Student: The target is tyrosine-protein phosphatase yvh1 isoform X1 from Copidosoma floridanum, or possibly one domain of it, and the binder is a 67-residue minibinder.

Target sequence: MHGYVYIHITQIKCKRCRSLLFTEEASPPLDSHGQLIKAGERSTKCNSDVPEECLFLAEENMPDWVQEVVDRENWIKGKLYCPLCHARIGSFDFVSTKKCNCGEYVPPPIRITYSKVDSPHR

Starting binder: MNEYQAKQIIRKFLHRAGYKELKKLDLESKEEVLEYFEELFEEFKDDEEYDELKETYEFYLEKFENQ

This is the structural model for those sequences.
């Protein structure tokens, strides 16, 4: 009956206050190369077996609360805080060209730190 | 080069050129992007990162040809 239902809306919540930050449906998590992270898996750092410390979001899908901060910071760079409890969640940088460890890709501009959220991609 | 990288590079150069409100940039408009590059090539013609700027320009030309 239910093994194929697309109601698998995975929620990413603030670790401190448990408020909803975004859903994977609305804001698909990306790895440092901009590729979708499979449900229930965590990406590794480029060219290594070390788990990635962040998931990334594309500018086209950013949550509304992130969009508000990005607009306020004129699309340059800044820090992201939980809209309810103000815990540090991550950062964004629209002007960095620092490449990943393999030297091939600039990661997507929005970073969400795994240790600051409750995520199935632990 | 992918689209995330290209957008970050052009934003970096525009920011270095004095653009303070990157939100107002229309990076999907061929006309506006080409005007941005015209300014950037003049501003950064002796810059040590000029090759990166050139490579990004070529990415956008290819993108617009394939639309």
């Amino acid at each position: 009956m239910h093994g194929y239902v697309y109601i698998h809306i995975t929620q990413i919540k603030c670790k401190r206050c448990r408020s909803l930050l975004f859903t994977e449906e609305a804001s698909p998590p990306l790895d440092s190369h901009g590729q979708l992270i499979k449900a229930g898996e965590r990406s590794t750092k480029c060219n290594s077996d070390v788990p990635e410390e962040c998931l990334f979001l594309a500018e086209e899908n950013m949550p509304d609360w992130v969009q508000e901060v990005v607009d306020r910071e004129n699309w340059i760079k800044g820090k992201l805080y939980c809209p309810l409890c103000h815990a540090r969640i991550g950062s964004f940088d629209f002007v960095s060209t620092k490449k990943c460890n393999c030297g091939e890709y600039v990661p997507p501009p929005i970073r969400i730190t795994y240790s600051k959220v409750d995520s199935p991609h632990r | 080069m992918n689209e995330y990288q290209a957008k970050q590079i052009i934003r970096k150069f525009l920011h270095r050129a004095g653009y303070k409100e990157l939100k107002k940039l229309d990076l999907e408009s061929k006309e506006e992007v080409l005007e941005y590059f015209e300014e950037l090539f003049e501003e950064f013609k002796d810059d040590e990162e000029y090759d990166e700027l050139k490579e990004t320009y070529e990415f956008y030309l290819e993108k617009f040809e394939n639309q």

What does the site look like?

Tutor: It is mostly loops, with an acidic pair at E59 and E60, nonpolar side chains at W75, I76, F94 and V95, and a proline-rich stretch from V106 to P109. The binder meets it mainly with its first helix and the loop that follows. All structures and binding effects here are computed predictions, with no experimental measurement behind them. Each mutant is built on the best design so far, the baseline, and compared with it.

Student: What happens with K7V+E52S?

Tutor: It comes out far behind in the prediction. The binder's K7, in the first helix, forms salt bridges with the target's E59 and E60, while E52, in the third helix, only grazes the target's T97. The mutant cannot be placed reliably on the target. Losing the positive charge is the likelier cause, though the replacements are not separated.

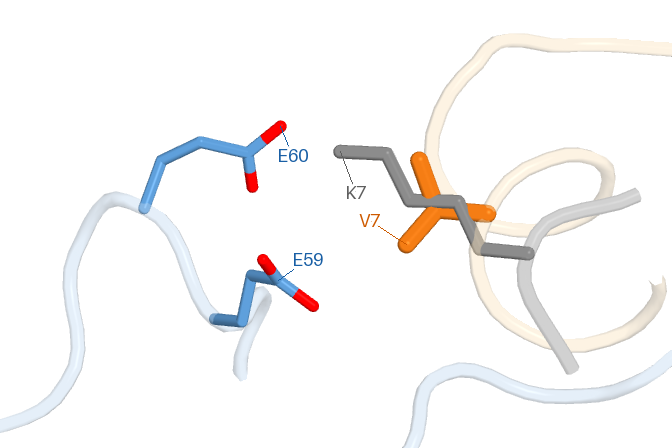
K7V is shown near the target's E59 and E60, with the old side chain in gray, the new one in orange and target residues in blue. Throughout, dashed lines are the polar contacts of just the one model drawn; the text follows the consensus of the predictions, so the two can differ.

Student: And H15L, further along the first helix?

Tutor: Predicted affinity increases, and this becomes the baseline. Histidine lies against the target's I76 and V95, whereas leucine touches only I76, and the binder's K23 loses its salt bridge to the target's D71. The contacts alone don't explain the gain, but a fully nonpolar side chain may suit this greasy patch better.

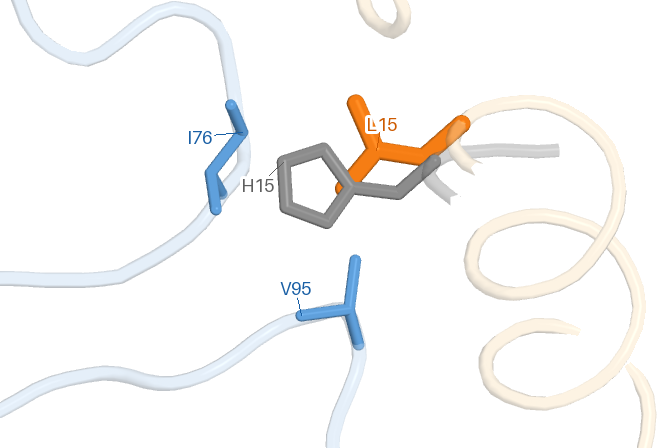
H15L is shown with the target's I76 and V95.

Student: What does Q8N do in the same helix?

Tutor: It comes out ahead in the prediction and is carried forward with H15L. Like glutamine, asparagine rests on the target's F94 and V95 and hydrogen bonds to the backbone of S96. Elsewhere, the binder's Y4 gains contact with the target's P107 and P109, while its K12 leaves the target's T97. Perhaps the shorter amide lets the helix settle more snugly against the prolines.

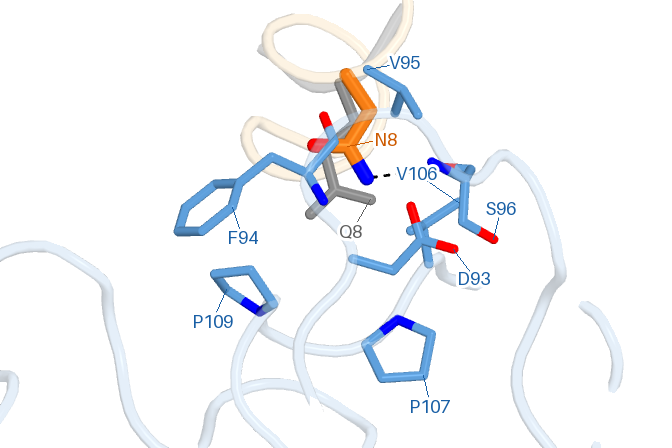
Q8N appears with the target's D93, F94, V95, S96, V106, P107 and P109.

Student: How does R11Y fare?

Tutor: Predicted affinity decreases sharply. The binder's R11, in the first helix, forms a salt bridge with the target's E59 and leans on its W75 and F94. Of these, tyrosine keeps only F94. New contacts from the binder's K7 and L15 apparently cannot compensate, and its E3 now sits near the like charge of the target's E60.

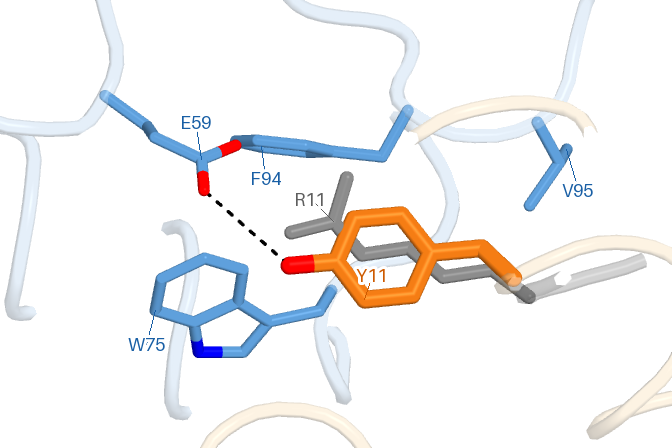
R11Y is drawn beside the target's E59, W75, F94 and V95.

Student: What about Y4E+N8D?

Tutor: That mutant falls far behind in the prediction. The binder's Y4, early in the first helix, normally covers the target's V106 through P109, and N8 holds the target's F94 to S96 segment. With both made acidic, no dependable binding arrangement emerges. Extra negative charge near the target's acidic pair may be responsible.

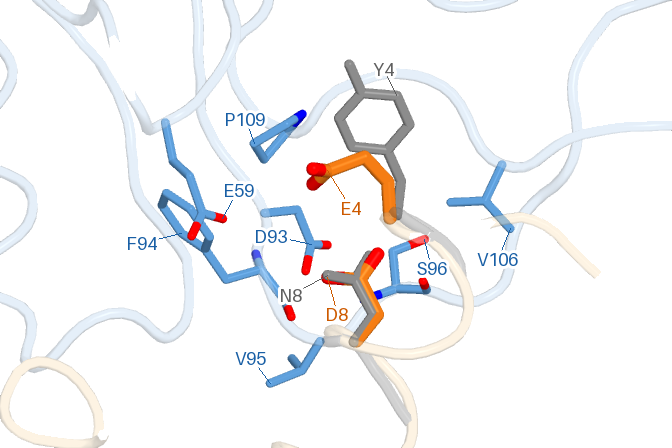
Y4E+N8D is laid onto the earlier design's pose, with the target's E59, D93, F94, V95, S96, V106 and P109.

Student: And Y4E alone?

Tutor: There is a large decrease in predicted affinity. Glutamate still reaches the target's V106, P107 and P108, but loses P109 and lies close to E59. Repulsion probably adds to the cost of removing the ring. This replacement is damaging enough alone that the effect of N8D remains unknown.

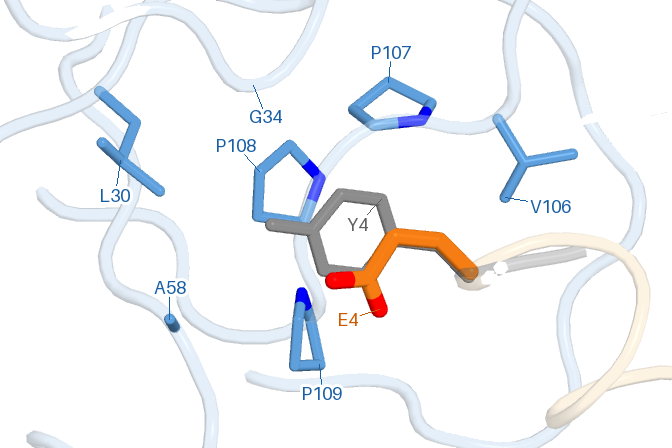
Y4E is shown among the target's L30, G34, A58 and V106 through P109.

Student: In the loop after the first helix, what does K20N+K23E do?

Tutor: It comes out far behind in the prediction. In the baseline, the binder's K20 makes a backbone hydrogen bond to the target's N74, and K23 lies against the target's D71 and W75. The mutant's placement is too uncertain to read contacts from. Reversing a charge beside D71 is a plausible cause, but K20N may contribute.

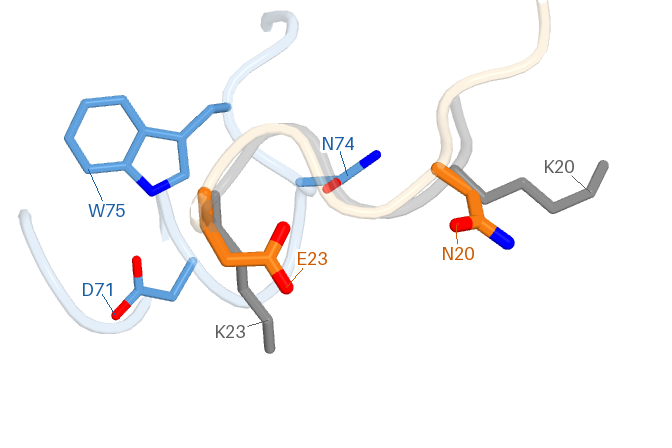
K20N+K23E is laid onto the earlier design's pose, with the target's D71, N74 and W75.

Student: What about L22V+K23Y in that loop?

Tutor: Predicted affinity decreases greatly. The binder's L22 normally touches the target's N74 and hydrogen bonds to it through the backbone, next to K23's contacts with D71 and W75. The mutant has no trustworthy docked position. A branched valine might distort the loop, or tyrosine might fit poorly where lysine sits; the pair cannot tell us which.

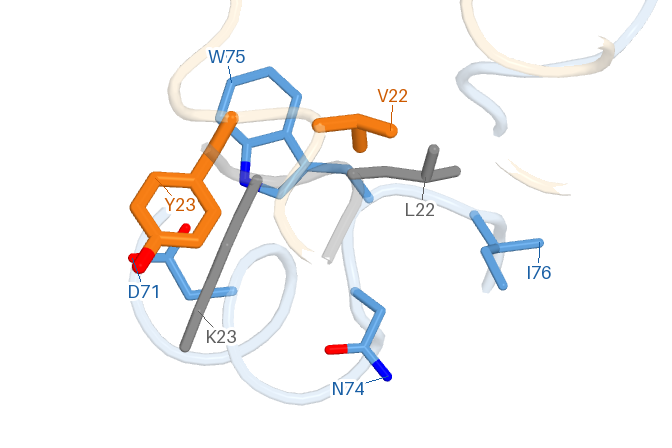
L22V+K23Y appears with the target's D71, N74, W75 and I76.

Student: Back in the first helix, how does Q5Y+R11T do?

Tutor: The prediction puts it far behind. The binder's Q5 touches the target's V106, and tyrosine there adds T97 and K99. Threonine at 11, however, meets only the target's V95, giving up E59, W75 and F94, and the binder's K23 loses the target's D71. Removing arginine probably outweighs anything tyrosine adds, though neither replacement is isolated.

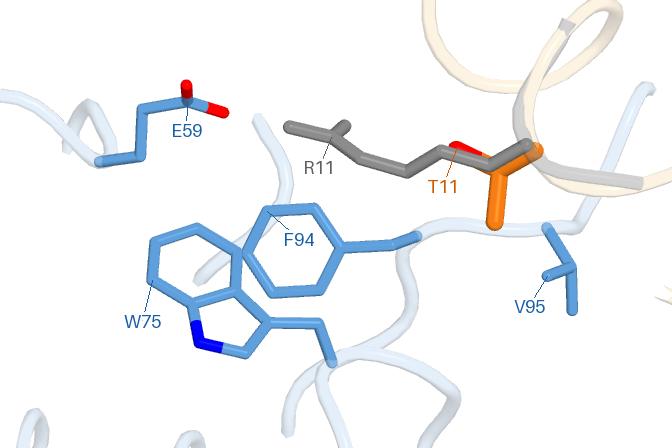
R11T is shown with the target's E59, W75, F94 and V95.

Student: And N2V+L15I?

Tutor: Predicted affinity decreases. The binder's N2, just before the first helix, touches the target's Y105 and hydrogen bonds to the backbone of V106. Valine has no side-chain amide and makes no lasting contact. Isoleucine at 15 keeps the target's I76 and adds V95, which the binder's R11 also gains. That points toward N2V as the cost, without clearing L15I.

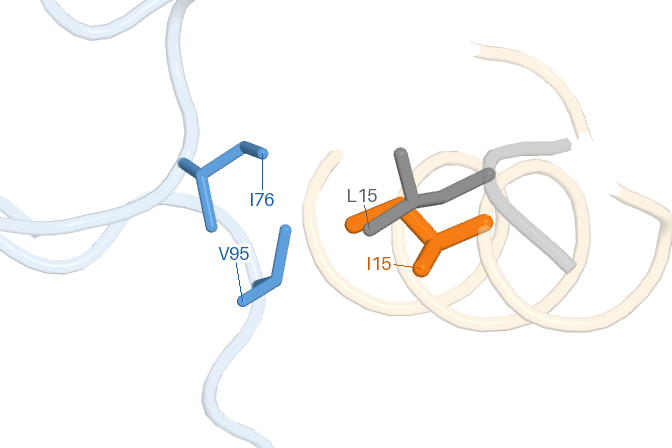
L15I is drawn beside the target's I76 and V95.

Student: What happens with K7R+L22M?

Tutor: It comes out ahead in the prediction, so both replacements join the baseline. Arginine keeps lysine's salt bridges to the target's E59 and E60 and also presses against E59. Methionine reproduces leucine's backbone hydrogen bond and contact with the target's N74. Arginine's broad charged group may fit the acidic pair better, but the credit belongs to the replacements jointly.

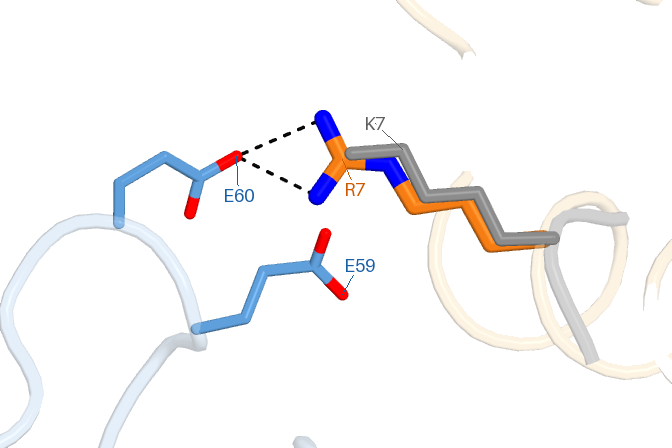
K7R is shown with the target's E59 and E60.

Student: How does R11Y do on this baseline?

Tutor: Predicted affinity again decreases steeply. This time tyrosine retains the target's W75 and F94, but the salt bridge to E59 is still gone. In the binder's loop, M22 lets go of the target's N74, and K24 takes over from K23 against W75. Touching the aromatic residues seems insufficient without arginine's charge and flexibility.

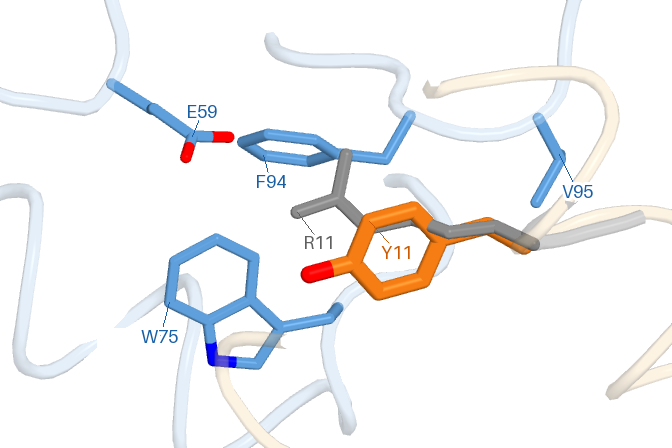
R11Y appears with the target's E59, W75, F94 and V95.

Student: And R11H?

Tutor: It comes out behind in the prediction, though less severely than tyrosine. Histidine touches the target's F94 and hydrogen bonds to the backbone of W75, which may soften the loss of the E59 salt bridge. The binder's R7 also loses its close fit against the target's E59 and its bridge to E60, and K20 loses its bond to the target's N74.

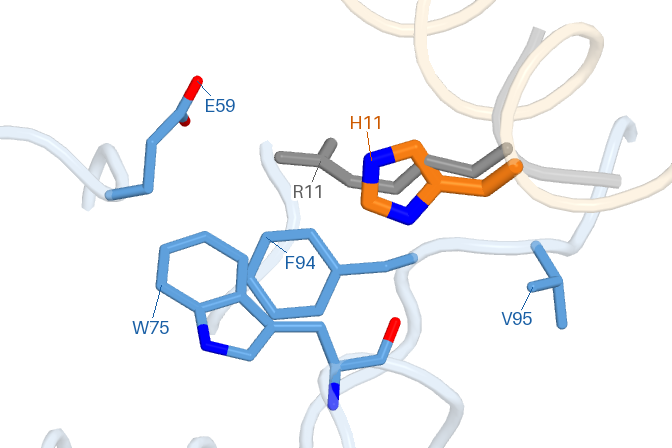
R11H is shown with the target's E59, W75, F94 and V95.

Student: What does K20Q do?

Tutor: Predicted affinity is essentially unchanged, and the baseline keeps lysine. Glutamine makes the same hydrogen bond to the target's N74. That bond uses the binder's backbone, which probably explains why this swap matters little.

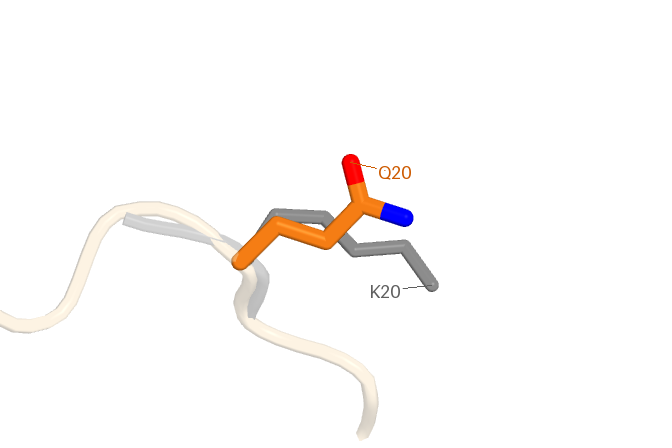
K20Q is shown with no target residue near enough to be drawn.

Student: How about Y4Q?

Tutor: Predicted affinity decreases. Glutamine retains the target's V106, P108 and P109 but misses P107, and the binder's R7 loses its snug contact with the target's E59 and its bridge to E60. A slim polar side chain probably covers prolines less well than a flat ring.

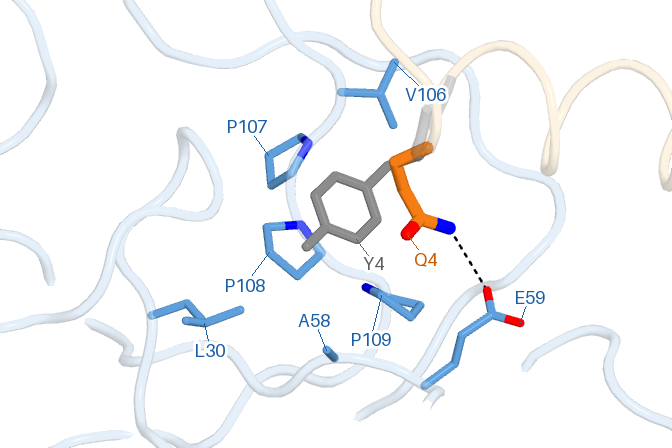
Y4Q is drawn with the target's L30, A58, E59 and V106 through P109.

Student: And Y4A?

Tutor: This mutant comes out behind in the prediction. Alanine holds none of tyrosine's contacts with the target's V106 through P109, and the binder's N2 loses the target's Y105 and V106. The binder's K12 and K23 gain contacts with the target's T97 and N74 respectively, and its E28 no longer crowds the target's E60, but these apparently cannot replace the ring.

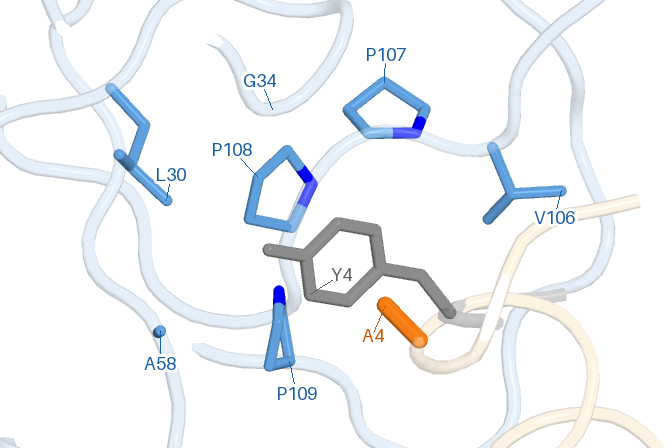
Y4A appears among the target's L30, G34, A58 and V106 through P109.

Student: What about Y4F?

Tutor: It comes out about level in the prediction, so tyrosine stays. Phenylalanine loses the target's V106 but still covers P107, P108 and P109, and the binder's K23 gains a backbone hydrogen bond to the target's N74. Alongside the other replacements here, this suggests that the ring matters more than the hydroxyl.

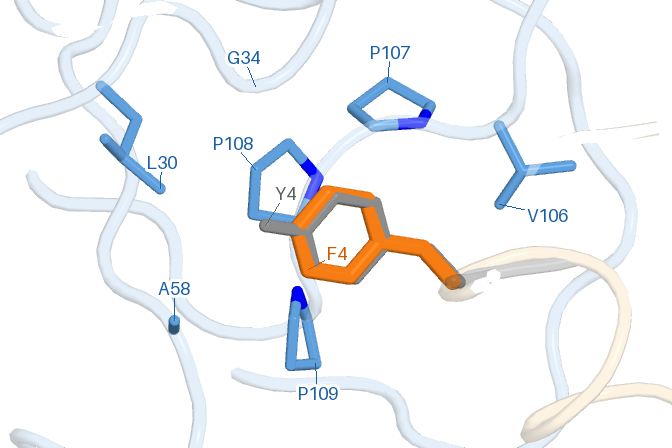
Y4F is shown among the target's L30, G34, A58 and V106 through P109.

Student: Which design is best overall?

Tutor: The one carrying K7R+Q8N+H15L+L22M. It comes out far ahead of the starting binder in the prediction, with a confidently modelled interface.

Final binder: MNEYQARNIIRKFLLRAGYKEMKKLDLESKEEVLEYFEELFEEFKDDEEYDELKETYEFYLEKFENQ

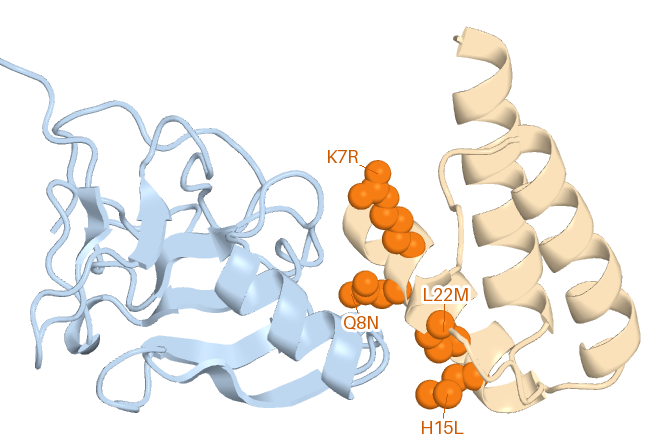
The whole final complex is shown with the target in pale blue, the binder in pale orange and the side chains that differ from the start as orange spheres.

Student: So what does this target want from a binder?

Tutor: The predictions favor a first helix with an aromatic ring at 4 over the target's prolines, a positive side chain at 7 facing E59 and E60, and arginine at 11 to reach E59, W75 and F94 together. They prefer asparagine to glutamine at 8, by the backbone of the target's S96, and leucine to histidine at 15, against its I76.

On the flanks, where the evidence comes mostly from paired replacements, they favor keeping the binder's N2 and K23 and the loop's backbone bonds to the target's N74. Methionine fits at 22, and lysine or glutamine serves at 20. They argue against removing the ring at 4, above all for an acid, and against replacing R11. Less certainly, they also argue against giving up positive charge beside the target's E59, E60 or D71.